The target is a transgelin-2-like protein from Lytechinus.

Target sequence: MASRPRGYGMNADLTDKKDAKFDPDLATEAFEWIAAVLETGPPESQELASSVGPVIAEKDVHVPLKDGVVLCHLINVIRPGSVKQINSSKMAFKQMENIGNFLGGCENLGISKVELFQTVDLYEANNIPQVIILQFKKKFQ

Starting binder sequence: SQRDRLREILLEMFDEFVEELEELVDDPESPEFKEIIKKFRDVYLNLVRRQLESVGDDIDEDKIEKIIRAHERVLDKWKDDFIEILAENQ

Predicted starting complex, target first:
Amino acid sequence: MASRPRGYGMNADLTDKKDAKFDPDLATEAFEWIAAVLETGPPESQELASSVGPVIAEKDVHVPLKDGVVLCHLINVIRPGSVKQINSSKMAFKQMENIGNFLGGCENLGISKVELFQTVDLYEANNIPQVIILQFKKKFQ
Amino acid sequence: SQRDRLREILLEMFDEFVEELEELVDDPESPEFKEIIKKFRDVYLNLVRRQLESVGDDIDEDKIEKIIRAHERVLDKWKDDFIEILAENQ
């Protein structure tokens, strides 16, 4: 039986009428931090560090993070065991399950649901600025 | 909470949806197959919309519709994935 997608919880700012603006410099800073953390992990995580790079456009965030694999490895380096299974499938529901498992791990670390992005914000590039607003470095310290 | 209950309902429906489609693997062009896809889609999108509308007082309808459209794209991809899985099991 295929695992179910997670992350159907609340978008952090559905009641806020301002849209977040995409900030390539903030995204690059987040990606530099993600790469640095991945480098401290096991070989599998280290190999993923090169898959994230400088950000000029939203696709530079969407493409490397879409399948959820980088994010699942990231949270497992931060707190081992946060995500039990990381799917390497090309199938959309498996990739969205990875993202949902990452978001669940964030909740277990104490990040509030209102600060998290929705799975479709990343997977469908529905709101890439919301993905970056998580402010990885500040929230995971 | 109400959000947790809606998520649990979606997960149970996902399992039932997969089981129903597997029983019809031999005929994905059938009216029955298409009806099951439509039923899941309609219920899924209705539950997502209800969850989004329960968030607060000043709901930004444009944000809700954008999220609904994103979920519609996801459902199309899940359908394609299931058809591919079923074809591989032939």

All structures and binding changes described here are a computational model's predictions, not measurements.

The first variant changes the binder at Val74→Ala, in helix 3, where valine rests against the target's Met96 and Glu124. Computed binding goes down relative to the parent, the best design so far, which here is the starting binder. The model cannot place the variant reliably. Alanine probably leaves too much of the space beside Met96 unfilled.

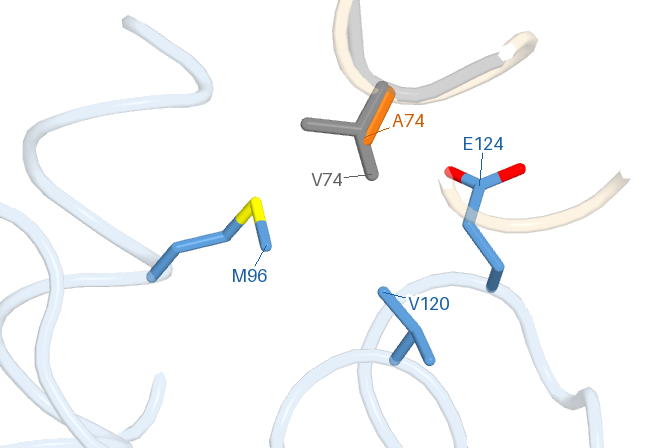
Val74→Ala beside target Met96, Val120 and Glu124, with the old side chain gray, the new one orange and target residues blue. Each close-up shows one of several predicted models, with close polar atoms joined by dashes; some don't hold up in repeat predictions, and the text doesn't count them.

Arg3→Gln replaces a helix 1 residue that only grazes target Met10. Computed binding holds about level, and the parent stays. Glutamine grazes the same methionine, suggesting that the charge contributes little here.

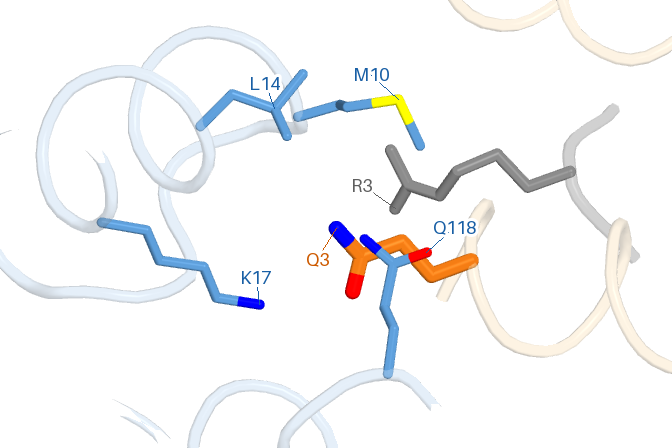
Arg3→Gln near target Met10, Leu14, Lys17 and Gln118.

Lys66→Arg + Phe82→Tyr alters helix 3. The binder's Lys66 lies against target Asn126 and hydrogen-bonds to its backbone, while Phe82 has no lasting target contact. By the model, this variant is less likely to bind. No dependable pose emerges, and although the bulkier tip of arginine might disturb the Asn126 contact, either change could be responsible.

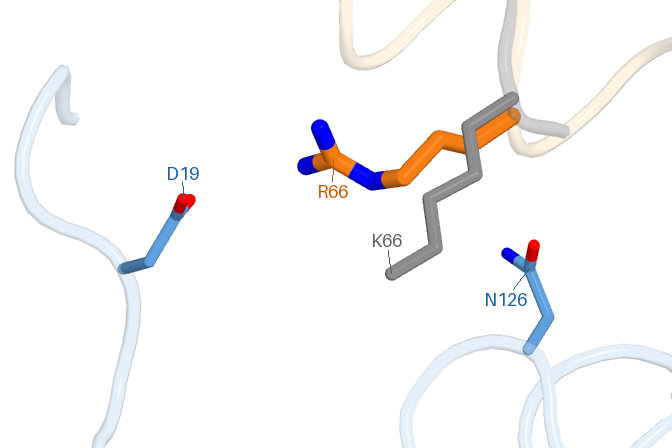
The binder's Lys66→Arg change near target Asp19 and Asn126.

Arg73→Tyr replaces a helix 3 side chain that lies along target Glu124 and forms a salt bridge with it. Computed binding falls, and the model finds no convincing placement. A rigid, neutral ring seems a poor substitute for a flexible, positive chain beside this glutamate.

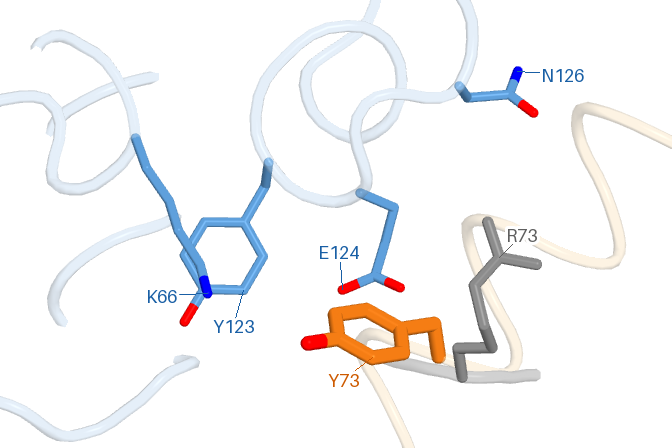
Arg73→Tyr near target Lys66, Tyr123, Glu124 and Asn126.

Farther along helix 3, Trp78→Tyr changes the ring that covers target Ala92, Phe93 and Met96. The model rates the variant less likely to bind and leaves its position uncertain. Tyrosine is smaller and ends in a polar hydroxyl, so it probably covers this hydrophobic patch less well.

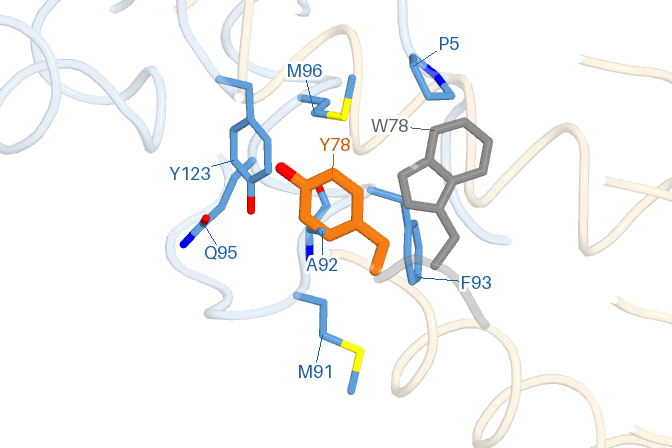
Trp78→Tyr with target residues including Ala92, Phe93 and Met96.

In helix 2, Val55→Tyr enlarges a residue that touches target Leu14. Computed binding goes up, and this variant becomes the parent. The tyrosine makes no persistent contact with the target, so the contacts do not explain the gain.

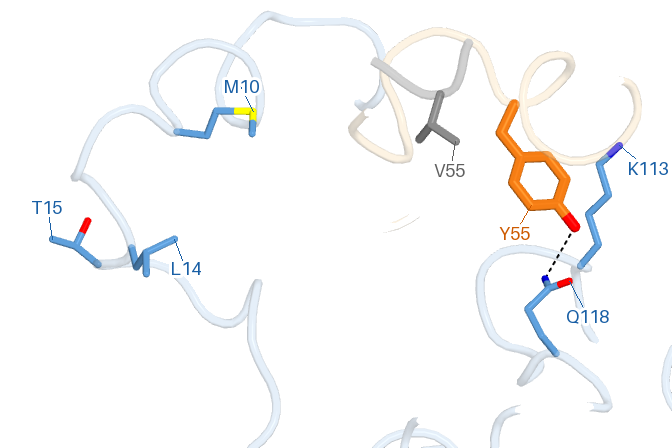
Val55→Tyr with target residues including Leu14, Lys113 and Gln118.

Asp57→Phe falls in the loop after helix 2, where aspartate has no regular partner on the target. The variant is less likely to bind, by the model, and is dropped. Phenylalanine finds no partner either, and the binder loses a hydrogen bond from Asp81 to the backbone of target Phe93, along with Glu84's contact with target Met91. An exposed hydrophobic ring may suit the loop less well than aspartate.

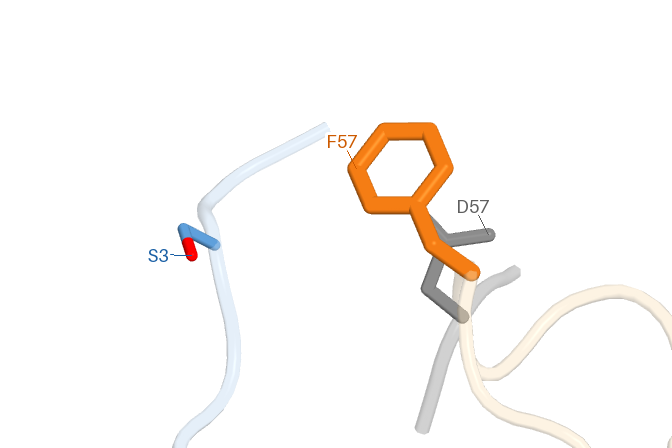
Asp57→Phe near target Ser3.

Arg3→Gln is now made in the Tyr55 parent, where arginine just brushes target Lys113. Computed binding is essentially unchanged, and the change is not kept. Glutamine brushes target Glu107 and Leu116 instead, consistent with a position on the fringe of the interface.

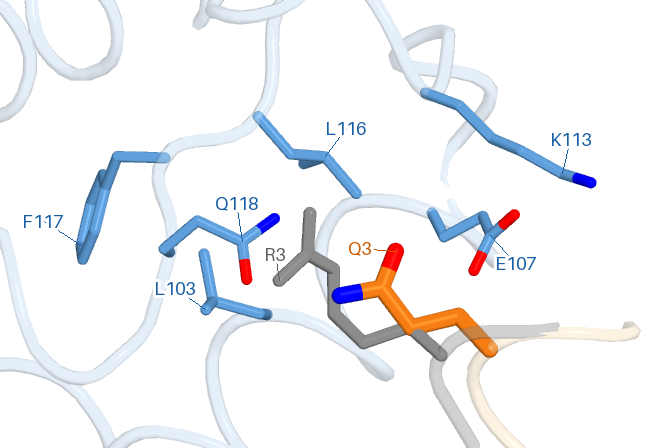
Arg3→Gln with target residues including Glu107, Lys113 and Leu116.

Ala70→Val adds bulk where helix 3 sits against target Val120, Glu124 and Asn126. Computed binding drops sharply. The model no longer settles on a pose, probably because a branched side chain does not fit where alanine's methyl group lets the helix approach closely.

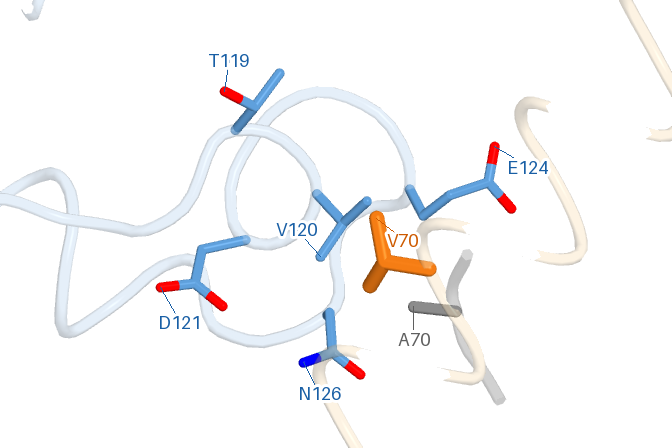
Ala70→Val with target residues including Val120, Glu124 and Asn126.

Ile67→Asn + Arg73→Lys pairs two helix 3 changes. Ile67 lightly touches target Gln118 and Asn126, and Arg73 forms its salt bridge with target Glu124. The model finds the variant about as likely to bind as the parent, which is retained. Asn67 hydrogen-bonds to Gln118, while Lys73 lies against Glu124 without the bridge. A flexible positive chain may be enough at position 73, or a gain and a loss may cancel.

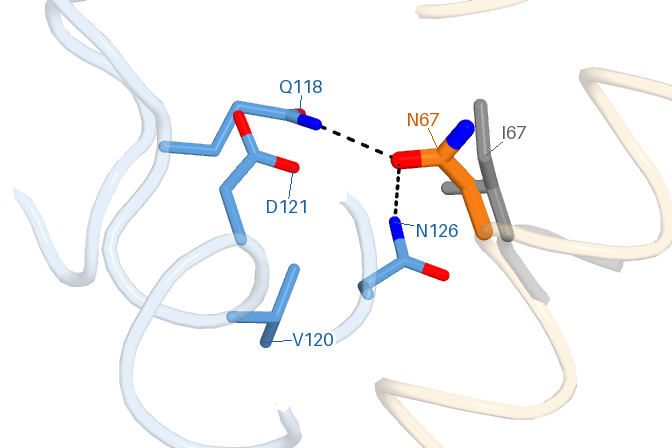
The Ile67→Asn change near target Gln118, Val120, Asp121 and Asn126.

Leu52→Gln puts an amide at a helix 2 position with no consistent target contact. Computed binding hardly moves, so leucine stays. The pose shifts and glutamine hydrogen-bonds to target Gln118, but such a bond may do little more than replace one with water.

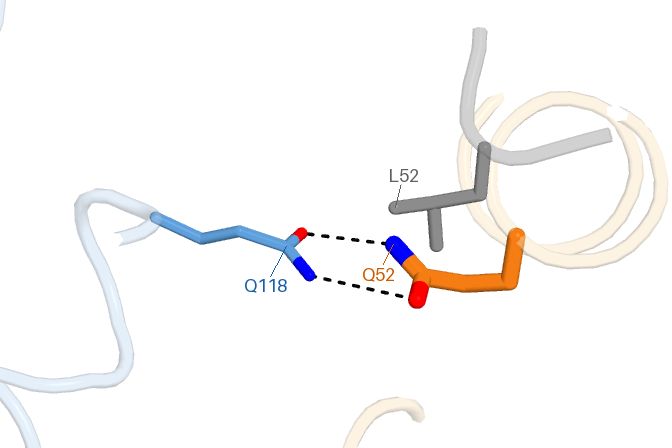
Leu52→Gln beside target Gln118.

Arg7→Met changes a helix 1 residue that has no stable hold on the target. By the model, the variant is far more likely to bind, and it becomes the parent. The binder shifts, and Met7 nestles against target Met96 and Thr119. Tyr55 gains contact with target Asn11, while the binder's Asp60 touches target Lys17 and forms a backbone hydrogen bond with target Leu14. A flexible, nonpolar chain can probably be buried beside Met96 without the cost of stripping water from a charge.

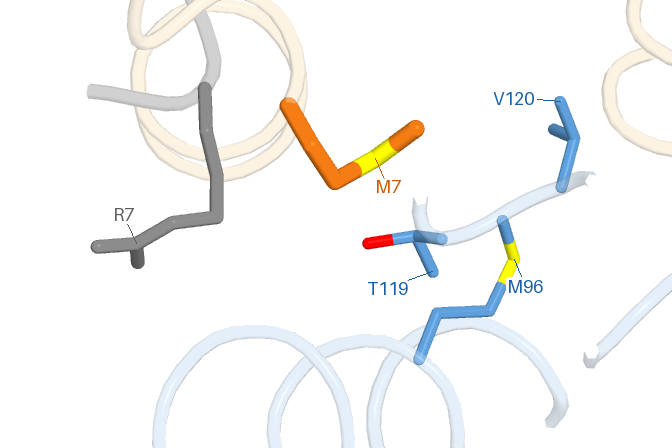
Arg7→Met near target Met96, Thr119 and Val120.

Ala70→Leu places a longer side chain where alanine meets target Val120, Glu124 and Asn126. The result is a steep fall in computed binding. Leucine keeps only the Val120 contact, and the displaced binder loses the contacts of Tyr55 and Asp60 with target Leu14. As with valine, crowding is the likely cause.

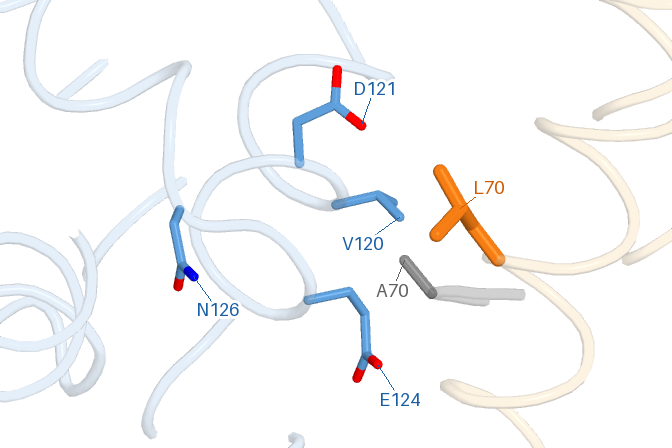
Ala70→Leu near target Val120, Asp121, Glu124 and Asn126.

Arg73→Tyr returns in the Met7 parent, where arginine lies along target Glu124, forms a salt bridge with it and hydrogen-bonds to its backbone. This variant is much less likely to bind, by the model, and has no reliable pose. The added contacts from Met7 apparently cannot make up for an uncharged ring here.

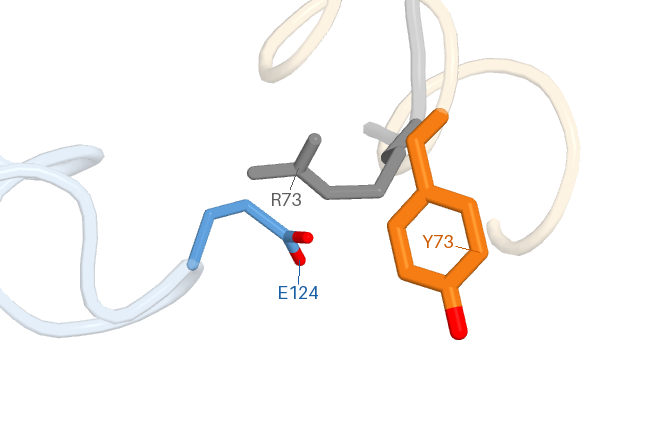
Arg73→Tyr beside target Glu124.

Ile67→Thr shrinks a helix 3 residue that skims target Leu14 and Asn126. Computed binding stays much the same, and the parent stands. Threonine still skims Asn126, and gains and losses elsewhere may offset each other. Position 67 appears tolerant of small polar residues.

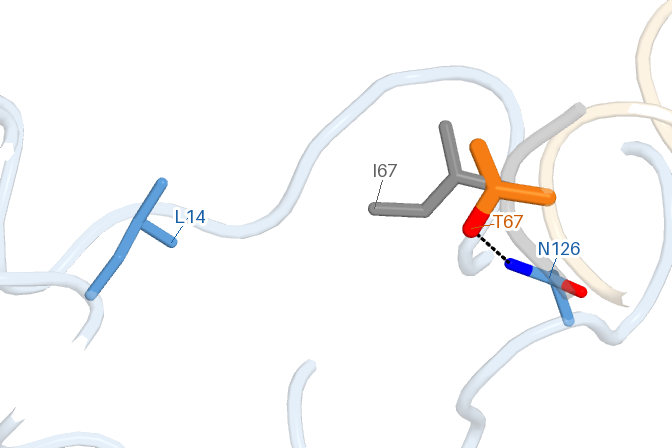
Ile67→Thr near target Leu14 and Asn126.

Val74→Arg introduces a long, charged chain where valine fits against target Met96 and Glu124. Computed binding goes down heavily. The binder adopts a different pose, in which Arg74 has no lasting target contact. Despite the nearby glutamate, this site seems to need compact, nonpolar filling.

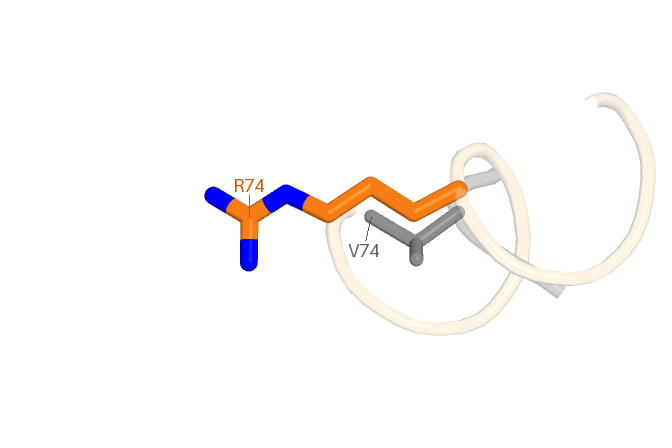
The binder's Val74→Arg change, with no target residue close enough to draw.

Ile59→Met alters a loop residue that leans on target Leu14. The model makes this variant far less likely to bind. Methionine loses the contact, the pose shifts, and Tyr55 and Asp60 also part from Leu14. Isoleucine's stiffer, branched shape may help hold the loop in place.

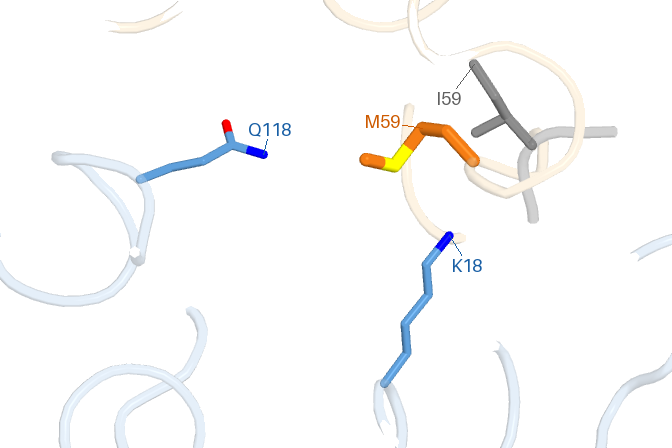
Ile59→Met near target Lys18 and Gln118.

Arg3→Gln + Gln51→Asp changes helices 1 and 2. In the parent, Arg3 grazes target Lys113 and Gln51 has no steady partner. Computed binding rises, and both changes pass into the new parent. Asp51 forms a salt bridge with Lys113, while Gln3 only brushes target Glu107. In the shifted pose, Met7 reaches target Gly100, and Tyr55 leaves target Asn11 and Leu14 for Lys113 and Val114. Exchanging a nearby positive charge for a negative one plausibly suits Lys113. Arg3→Gln made little difference in earlier parents, which points toward Asp51, but that change is never tested alone.

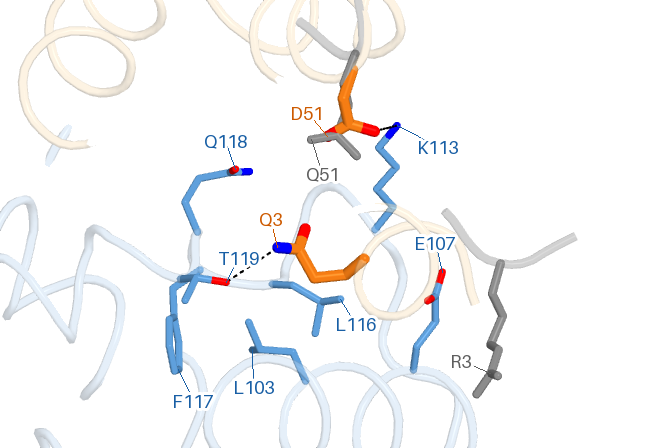
Arg3→Gln + Gln51→Asp with target residues including Glu107, Lys113 and Gln118.

Phe14→Tyr + Val74→Ala changes the helix 1 ring touching target Phe93 and the helix 3 valine touching target Met96 and Glu124. By the model, the variant is less likely to bind, so it is set aside. Both new residues keep those partners, but Met7 loses target Met96 and Thr119, and Asp81 no longer rests on target Ala92. The decline agrees with the earlier Val74→Ala result, though the tyrosine may contribute too.

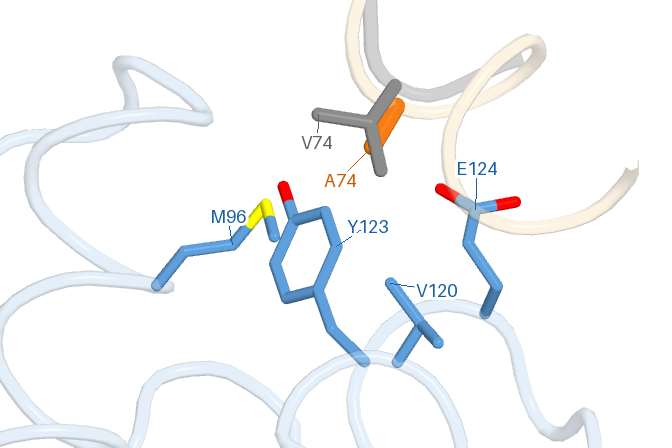
The Val74→Ala change near target Met96, Val120, Tyr123 and Glu124.

The best design overall carries Arg3→Gln + Arg7→Met + Gln51→Asp + Val55→Tyr. By the model, it is far more likely to bind than the starting binder, and its interface is predicted with confidence.

Final binder sequence: SQQDRLMEILLEMFDEFVEELEELVDDPESPEFKEIIKKFRDVYLNLVRRDLESYGDDIDEDKIEKIIRAHERVLDKWKDDFIEILAENQ

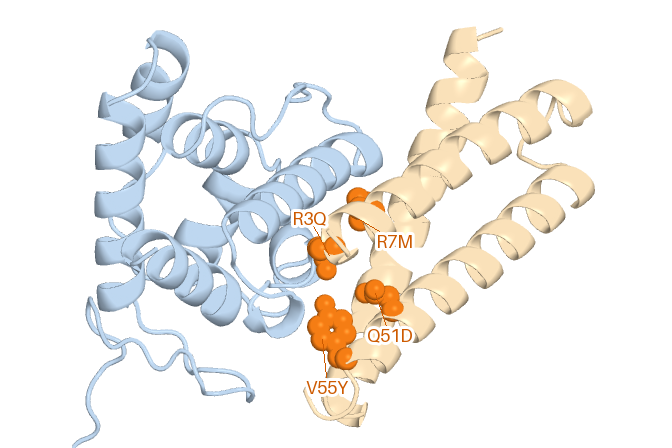
The whole final complex, with the target pale blue, the binder pale orange and the side chains that differ from the start as orange spheres.

The predictions favor a binder that covers the target's hydrophobic patch around Phe93 and Met96. Helix 3 supplies a broad ring at Trp78 and a compact nonpolar side chain at Val74, with Asp81 hydrogen-bonding to the backbone of target Ala92 and Phe93. Helix 1 adds Leu11, Phe14 and a flexible nonpolar residue at position 7, where methionine gives the largest computed gain. Position 70 should stay as small as alanine, letting helix 3 lie close to target Val120, Glu124 and Asn126.

Around this core, the predictions favor complementary charges. A flexible positive residue at position 73 faces target Glu124, the binder's Lys66 pairs with target Asp19, and Asp51 pairs with target Lys113. Tyr55 also lies against Lys113 and Val114 and hydrogen-bonds to target Gln118. Positions 3, 52 and 67 accept the polar replacements tried, with little computed benefit on their own.

The changes to avoid, by the model, are added bulk at position 70, alanine or arginine at 74, and tyrosine at 73 or 78. The loop matters as well, with Asp57 favored over phenylalanine and Ile59 over methionine in the parents where they are tested.